The target is a DUF4376 domain-containing protein from Marinobacter.

Target sequence: MKRSLQLNPDNRPATWAQIRERRDAHETAPIATAFGTFDCDPRSDARMAGSIELFDSLPTLQEGKLIWKRADNSFIQLTKAELEQVYAEVKTNRAARGAILHVKAEQFRQMSPAPTPAQLADLSFWLEE

Starting minibinder: DEIEAIKRELEEVQEEQQSIQIEILSGDDDSVETLKSLFAELKSLNARYKYLEALLEEAEAAQ

The predicted pose of the binder on its target:
Amino acid sequence: MKRSLQLNPDNRPATWAQIRERRDAHETAPIATAFGTFDCDPRSDARMAGSIELFDSLPTLQEGKLIWKRADNSFIQLTKAELEQVYAEVKTNRAARGAILHVKAEQFRQMSPAPTPAQLADLSFWLEE
Amino acid sequence: DEIEAIKRELEEVQEEQQSIQIEILSGDDDSVETLKSLFAELKSLNARYKYLEALLEEAEAAQ
Repeated sequence: MKRSLQLNPDNRPATWAQIRERRDAHETAPIATAFGTFDCDPRSDARMAGSIELFDSLPTLQEGKLIWKRADNSFIQLTKAELEQVYAEVKTNRAARGAILHVKAEQFRQMSPAPTPAQLADLSFWLEE
Repeated sequence: DEIEAIKRELEEVQEEQQSIQIEILSGDDDSVETLKSLFAELKSLNARYKYLEALLEEAEAAQ
């Protein structure tokens, strides 16, 4: 029995280039914190670091809080201490996740067959075990 | 006079600070480099504001 030609590239084992591309895309996925999930791309990092440094000079709402937009587009009011905690958690959790992603990419590279692009698109697939 | 000139300059610095703060918090298209430049400019304006406050205090004390 011949198998039909596969026309959907998501069903074929991923190439090393596809594995690396997905690893890099997942590396900046939003990060969960005690205050919700936040963006962690370089722009968001620059805004957060600078906002902490100059917090007292920024427009704030009453009670010394700054409005911040979370990754799900919800808004939260944060004190300086709370923003510092968010930033510390984002940096720590991104670094830890990045280490896992790099180890998993090498493991997937060695698999026969390698995972499919559809499997690699799912961040939780990388974080299993 | 000298005191009123200092007060006017303080108001102008505050307006600049506020404009930059708004861009930092709500500028959707700013690059990372632009954001870093805006924070650096704001830091410089904060230092200028403190200088003008000290100058005003000295000028008022000399009256």

All structures and effects on binding below were computed, and none was measured.

## Variant 1: L25S

The computed call for L25S was weaker binding than the starting design. In the binder's first helix, L25 had packed against target P59 and L66 and made a backbone hydrogen bond to target R47. The variant could not be placed reliably on the target. Serine keeps the backbone groups, so the loss of a large nonpolar side chain was the likelier cause.

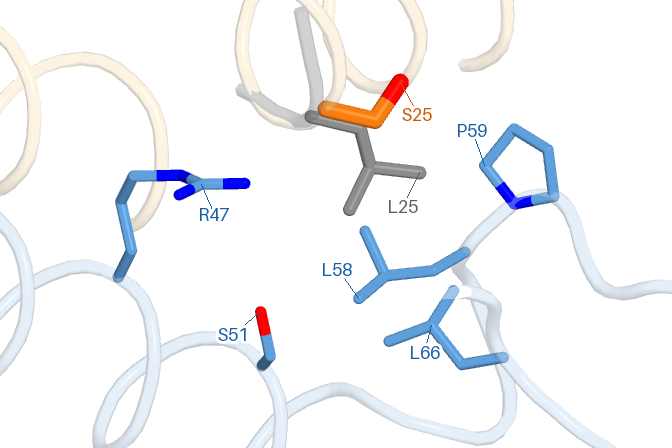
L25S overlaid on the earlier pose, with the old side chain gray, the new one orange and target residues, including R47, P59 and L66, blue. The close-ups each come from a single predicted structure, whose polar contacts are dashed; only those that persist from model to model count as bonds in the text.

## Variant 2: L42M

Placed in the running best, still the starting design, L42M shifted predicted binding unfavorably. L42, in the binder's second helix, had rested against target L54. Methionine is also nonpolar, yet it gave no dependable model of the complex. Its flexibility may have carried a cost, but the contacts did not settle this.

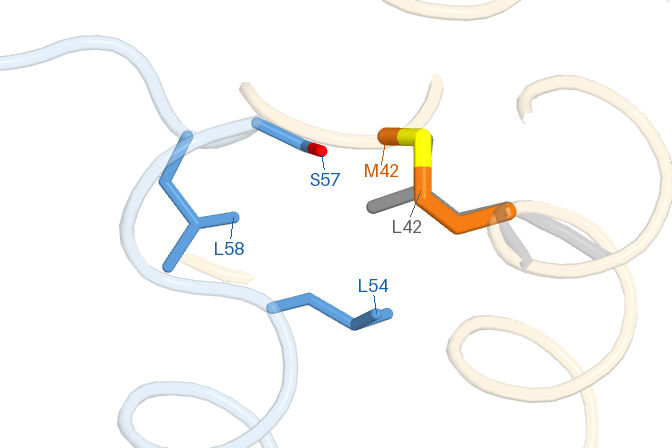
L42M overlaid on the earlier pose, near target L54, S57 and L58.

## Variant 3: K43F

Next to the running best, the K43F variant was predicted to bind worse. Binder K43, in the second helix, had formed a salt bridge with target E53. Phenylalanine has no charge to offer a carboxylate, which probably contributed to the uncertain pose that resulted.

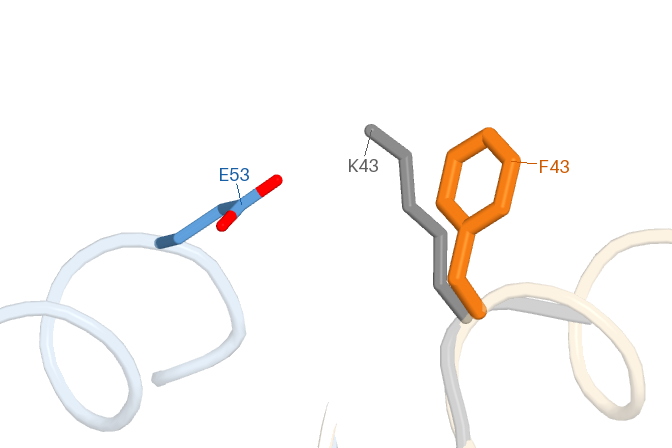
K43F overlaid on the earlier pose, beside target E53.

## Variant 4: F39Q

Swapped into the running best, F39Q impaired modelled binding. From the binder's second helix, F39 had lain across target R47, G50, S51 and L54. A glycine leaves room on a helix surface for a flat ring to settle close to the backbone. Flexible, polar glutamine presumably covered that patch poorly, and no clear binding mode emerged.

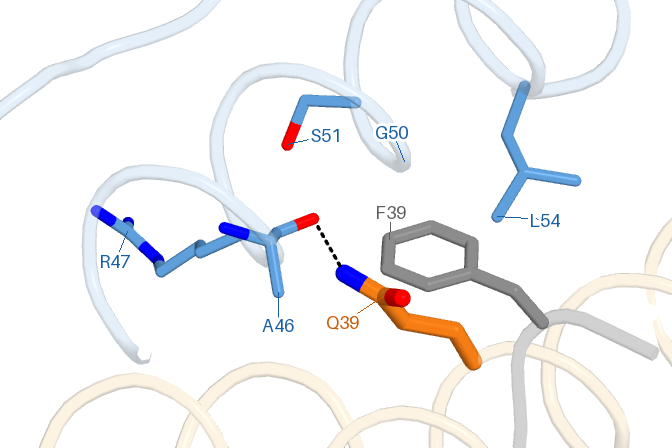
F39Q with target R47, G50, S51 and L54.

## Variant 5: L42R

For L42R, predicted binding went down. The substitution put a long, charged side chain where the binder's leucine had met target L54, and the complex was left unresolved. A charge is costly to bury against a leucine, although methionine had shown that this position could lose ground without one.

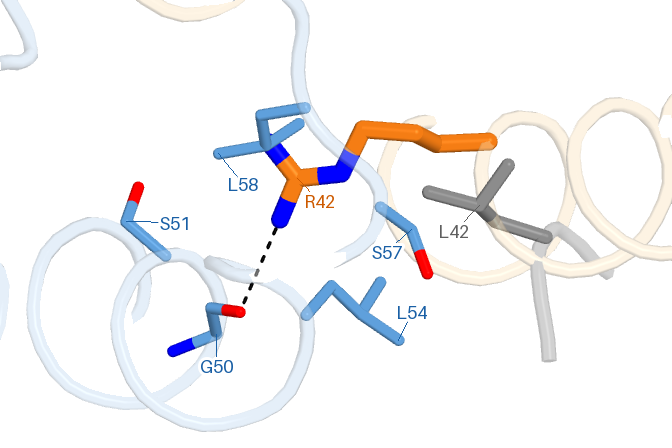
L42R with target L54, S57 and L58.

## Variant 6: I24F/D30E

In the running best, I24F/D30E moved computed binding in the unfavorable direction. Binder I24, in the first helix, had hydrogen bonded to target R47, and D30, in the connecting loop, to target R43, both through their backbones. The variant had no trustworthy pose. New side chains might have disturbed the local backbone shape, but neither substitution could be singled out.

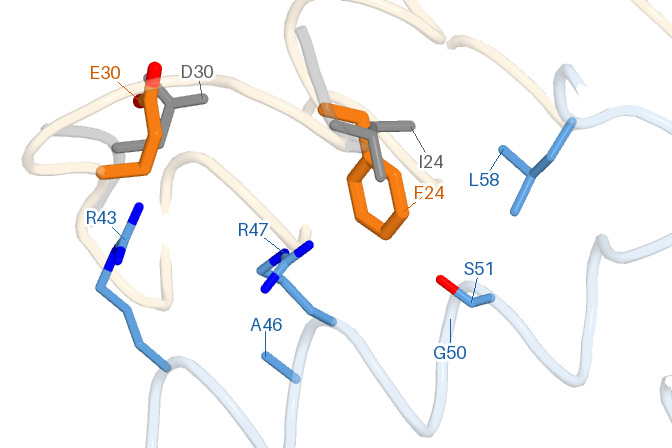
I24F/D30E overlaid on the earlier pose, near target R43 and R47.

## Variant 7: F39L

The F39L variant was expected to bind less well than the running best. Leucine kept the binder position nonpolar, but its placement on the target was uncertain. This suggested that the patch around target G50 needed the breadth and flatness of a ring as well as hydrophobicity.

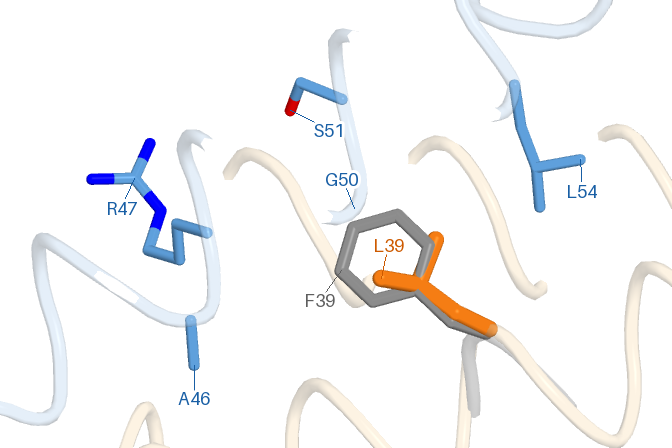
F39L overlaid on the earlier pose, against target R47, G50, S51 and L54.

## Variant 8: F39T

Introducing F39T reduced predicted binding, and again no firm pose was found. Threonine is probably too short to span target R47 to L54 as the binder's phenylalanine had, and its branch near the backbone suits a helix less well.

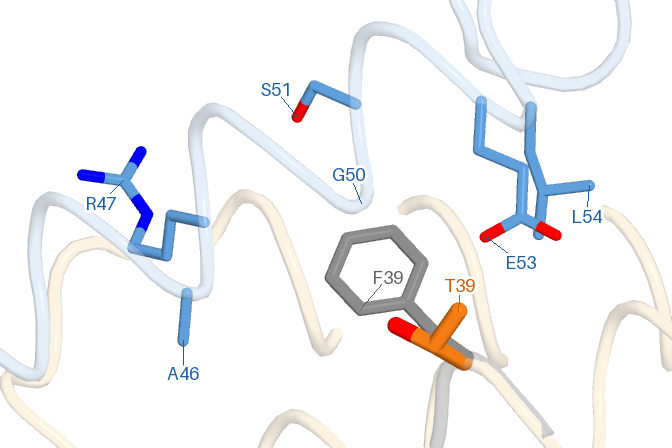
F39T overlaid on the earlier pose, near target R47, G50, S51 and L54.

## Variant 9: L42P

The call on L42P was a fall in computed binding. Proline removes a backbone hydrogen bond donor and tends to kink a helix. Besides giving up leucine's packing on target L54, it may therefore have distorted the binder's second helix, though the modelled complex was too uncertain to confirm that.

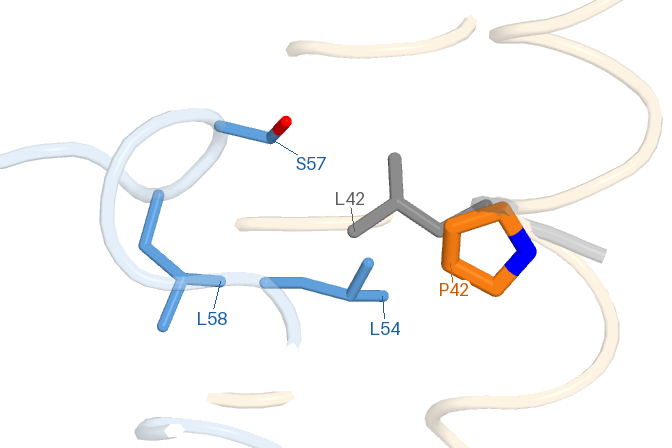
L42P overlaid on the earlier pose, near target L54, S57 and L58.

## Variant 10: K43G

Placed in the running best, K43G was unfavorable for predicted binding and left the binder without a well-defined position. Glycine can loosen a helix, but it also shared a loss with phenylalanine: the salt bridge to target E53. Two such different replacements faring poorly pointed to the lysine's charge.

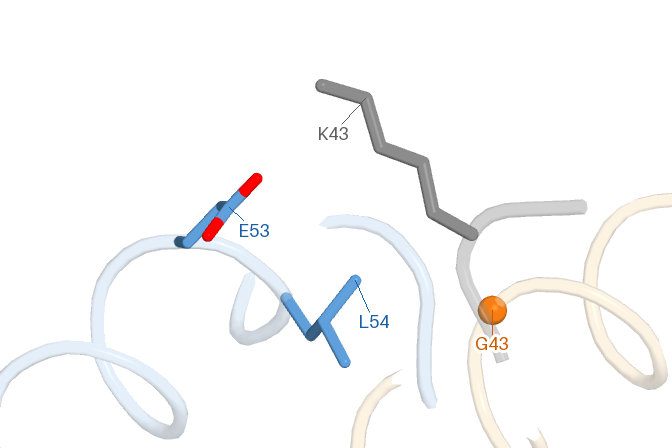
K43G with target E53 and L54.

## Variant 11: D30S/F39Y

Compared with the running best, D30S/F39Y bound worse in the prediction. One substitution removed a charge from the binder loop, at a residue whose backbone had bonded to target R43. The other added a hydroxyl to the ring over target G50. With no reliable pose and both made together, the cost could not be apportioned.

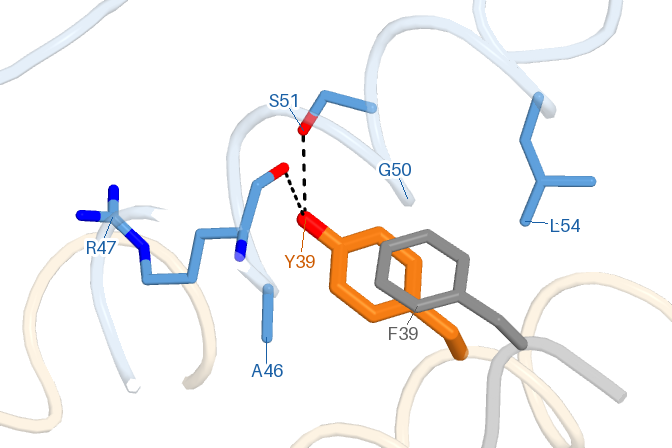
The F39Y substitution with target R47, G50, S51 and L54.

## Variant 12: Q18L/L25F

Swapped into the running best, Q18L/L25F greatly boosted predicted binding, and both substitutions were carried forward. In the binder's first helix, Q18 had made no consistent target contact, and L18 only grazed target P59 and T60. F25 gave up the leucine's contacts with target P59 and L66 and its backbone bond to R47, packing instead against R47 and W68. Elsewhere, binder Q21 gained packing and hydrogen bonding with target T60, while binder F39 lost touch with target L54.

An aromatic ring suits both an arginine and a tryptophan neighbor, which made F25 a plausible source of the gain, but it was never tested alone.

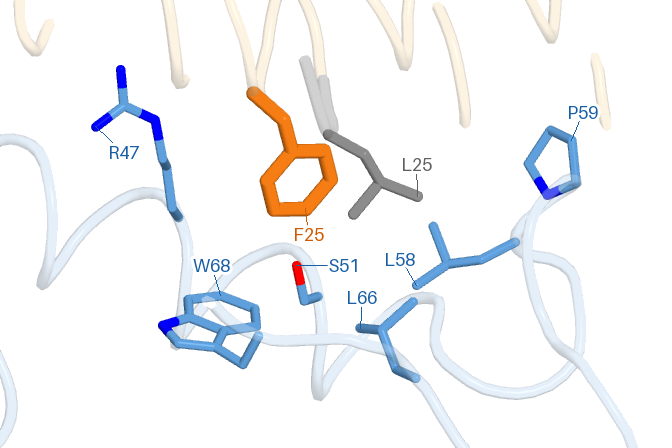
The L25F substitution with target R47, P59, L66 and W68.

## Variant 13: I24D/L35D

For I24D/L35D, computed binding was sharply down against the new running best. Binder I24 had made its backbone bond to target R47, while L35, in the second helix, had packed on target R43, A46 and R47. Despite the nearby arginines, the aspartates yielded no credible pose. Lost nonpolar packing and aspartate's poor fit in helices were both possible causes, and the two positions could not be separated.

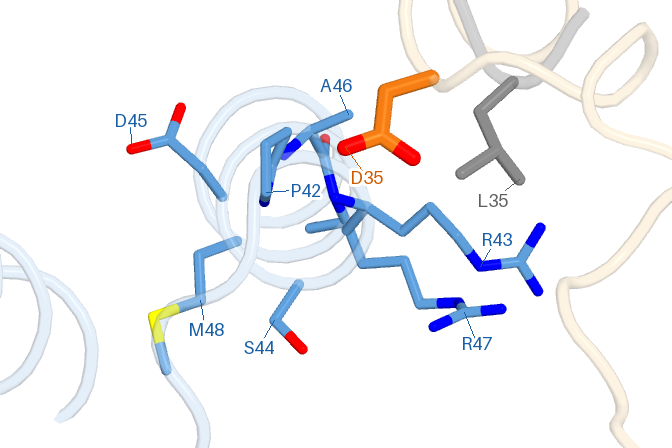
The L35D substitution overlaid on the earlier pose, near target R43, A46 and R47.

## Variant 14: L35K

In the running best, L35K shifted modelled binding strongly for the worse, leaving the pose undetermined. Lysine may have been repelled by target R43 and R47, but the opposite charge had also fared badly, albeit with a second substitution. The simpler inference was that target A46 and the arginines' hydrocarbon stems favored a nonpolar partner.

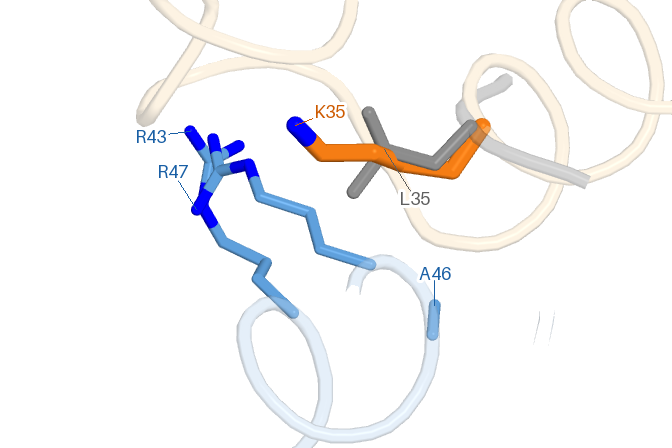
L35K overlaid on the earlier pose, beside target R43, A46 and R47.

## Variant 15: N46V

Next to the running best, the N46V variant was predicted to bind better, and it was kept. In the binder's second helix, N46 had both packed against and hydrogen bonded to target S57. Valine retained just the packing, and binder L18 now settled against target P59. The hydrogen bond was evidently dispensable, perhaps because water could satisfy those polar groups equally well.

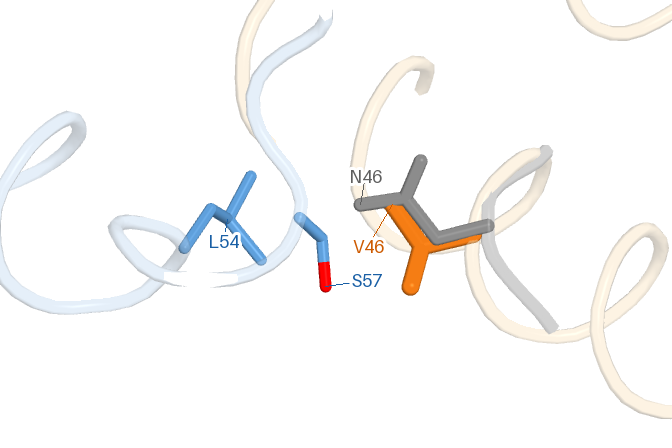
N46V with target L54 and S57.

## Variant 16: Q21T/L42Y

Swapped into the running best, Q21T/L42Y left predicted binding about the same and was not retained. Binder Q21, in the first helix, had packed along target L58, P59 and T60 and hydrogen bonded to T60, whereas T21 touched only P59. Binder Y42 kept the contact with target L54, extended to S57, L58 and P59, and hydrogen bonded to the S57 backbone. A gain at one position may have offset a loss at the other, or both may have been neutral.

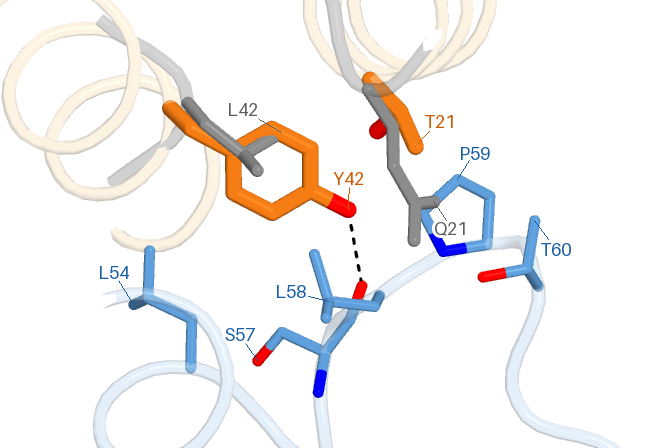
Q21T/L42Y with target L54, S57, L58, P59 and T60.

## Variant 17: Q21L

The computed call for Q21L was stronger binding, and the variant became the running best. Leucine dropped the glutamine's contacts with target T60, hydrogen bonding included, but stayed against L58 and P59. Binder Q14 and Q17 also came to rest on target P59, while binder F39 lost contact with target S51. The nonpolar leucine and proline of this target loop seemed to reward close packing more than T60 rewarded a polar partner.

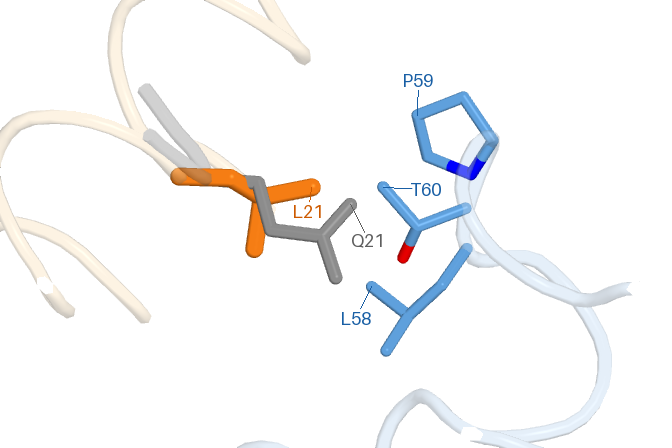
Q21L with target L58, P59 and T60.

## Variant 18: Q17E/L18A

Placed in the running best, Q17E/L18A shifted predicted binding unfavorably. Both binder residues had packed on target P59. Afterwards E17 scarcely reached it and A18 made no lasting contact, while binder Q14 lost target P59 and binder L21 lost target L58. The cluster around the proline appeared to have loosened, whether through the added charge, the shorter side chain or both.

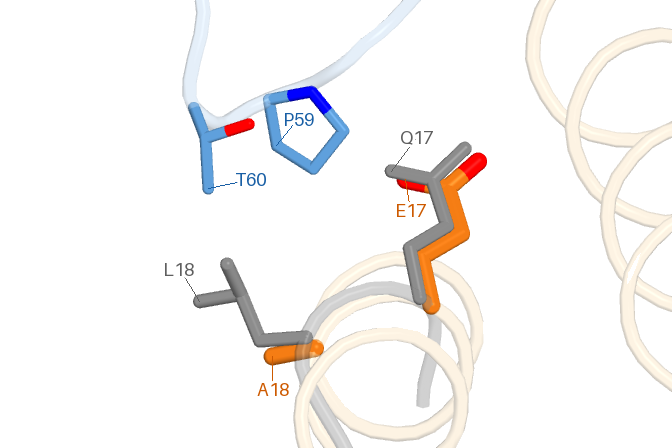
Q17E/L18A with target P59 and T60.

## Variant 19: F39Y

The F39Y variant was modelled as binding worse than the running best and was dropped. Tyrosine kept the ring's packing on target R47 and G50 and added hydrogen bonds to S51 and the R47 backbone, but binder L35 lost its contact with target R47. The new bonds may not have repaid the cost of burying a hydroxyl and disturbing neighboring packing.

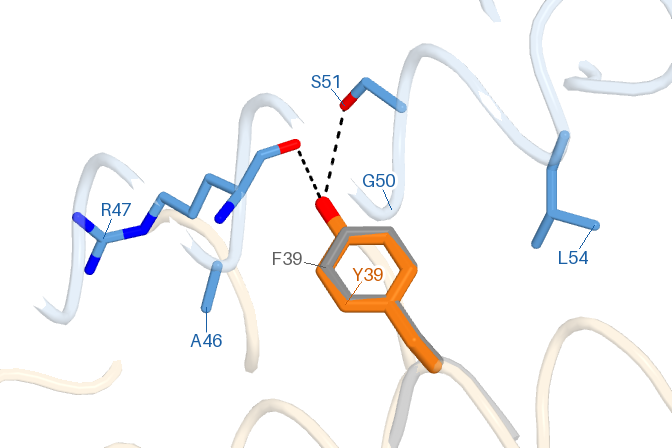
F39Y with target R47, G50 and S51.

## The overall best

Variant 17, carrying Q18L/Q21L/L25F/N46V, finished best. It was predicted to bind far better than the starting design, with a confidently modelled interface.

Final sequence: DEIEAIKRELEEVQEEQLSILIEIFSGDDDSVETLKSLFAELKSLVARYKYLEALLEEAEAAQ

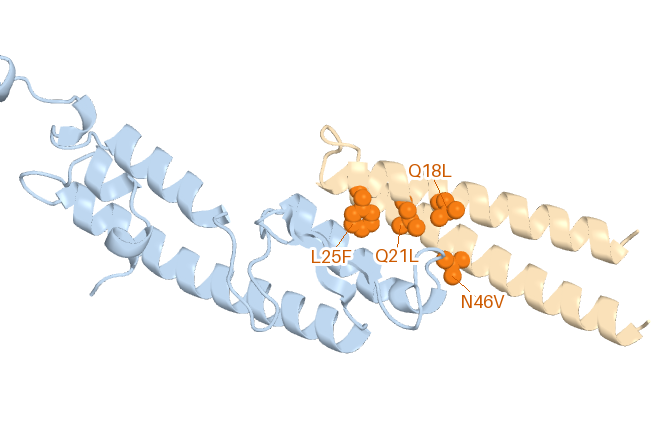
The final complex, with the target pale blue, the binder pale orange and side chains that differ from the start as orange spheres.

## What this target wants

The predictions favored nonpolar packing along the target helix from P42 to S57 and on the loop after it. On the binder's first helix, that meant L21 against target L58 and P59, with Q14, Q17 and L18 also gathered on P59, and F25 against target R47 and W68. The gain from L18 and F25 was seen only as a pair.

On the second helix, they favored F39 over target R47 and G50, L35 against target R43, A46 and R47, V46 beside target S57, and a positive K43 for target E53. Binder L42 suited target L54, with tyrosine a possible alternative tested only alongside Q21T. The backbones of binder G27, D28 and D30 bonded to target R43 and that of I24 to target R47, while binder V32, never varied, packed on target P42 and R43.

The predictions argued against charge at binder position 35, a small polar residue at 25, losing the lysine at 43, methionine, arginine or proline at 42, and every replacement tried for F39. Hydrogen bonds were a poor guide: predicted binding improved when they were given up at positions 21 and 46, and fell when they were added at 39.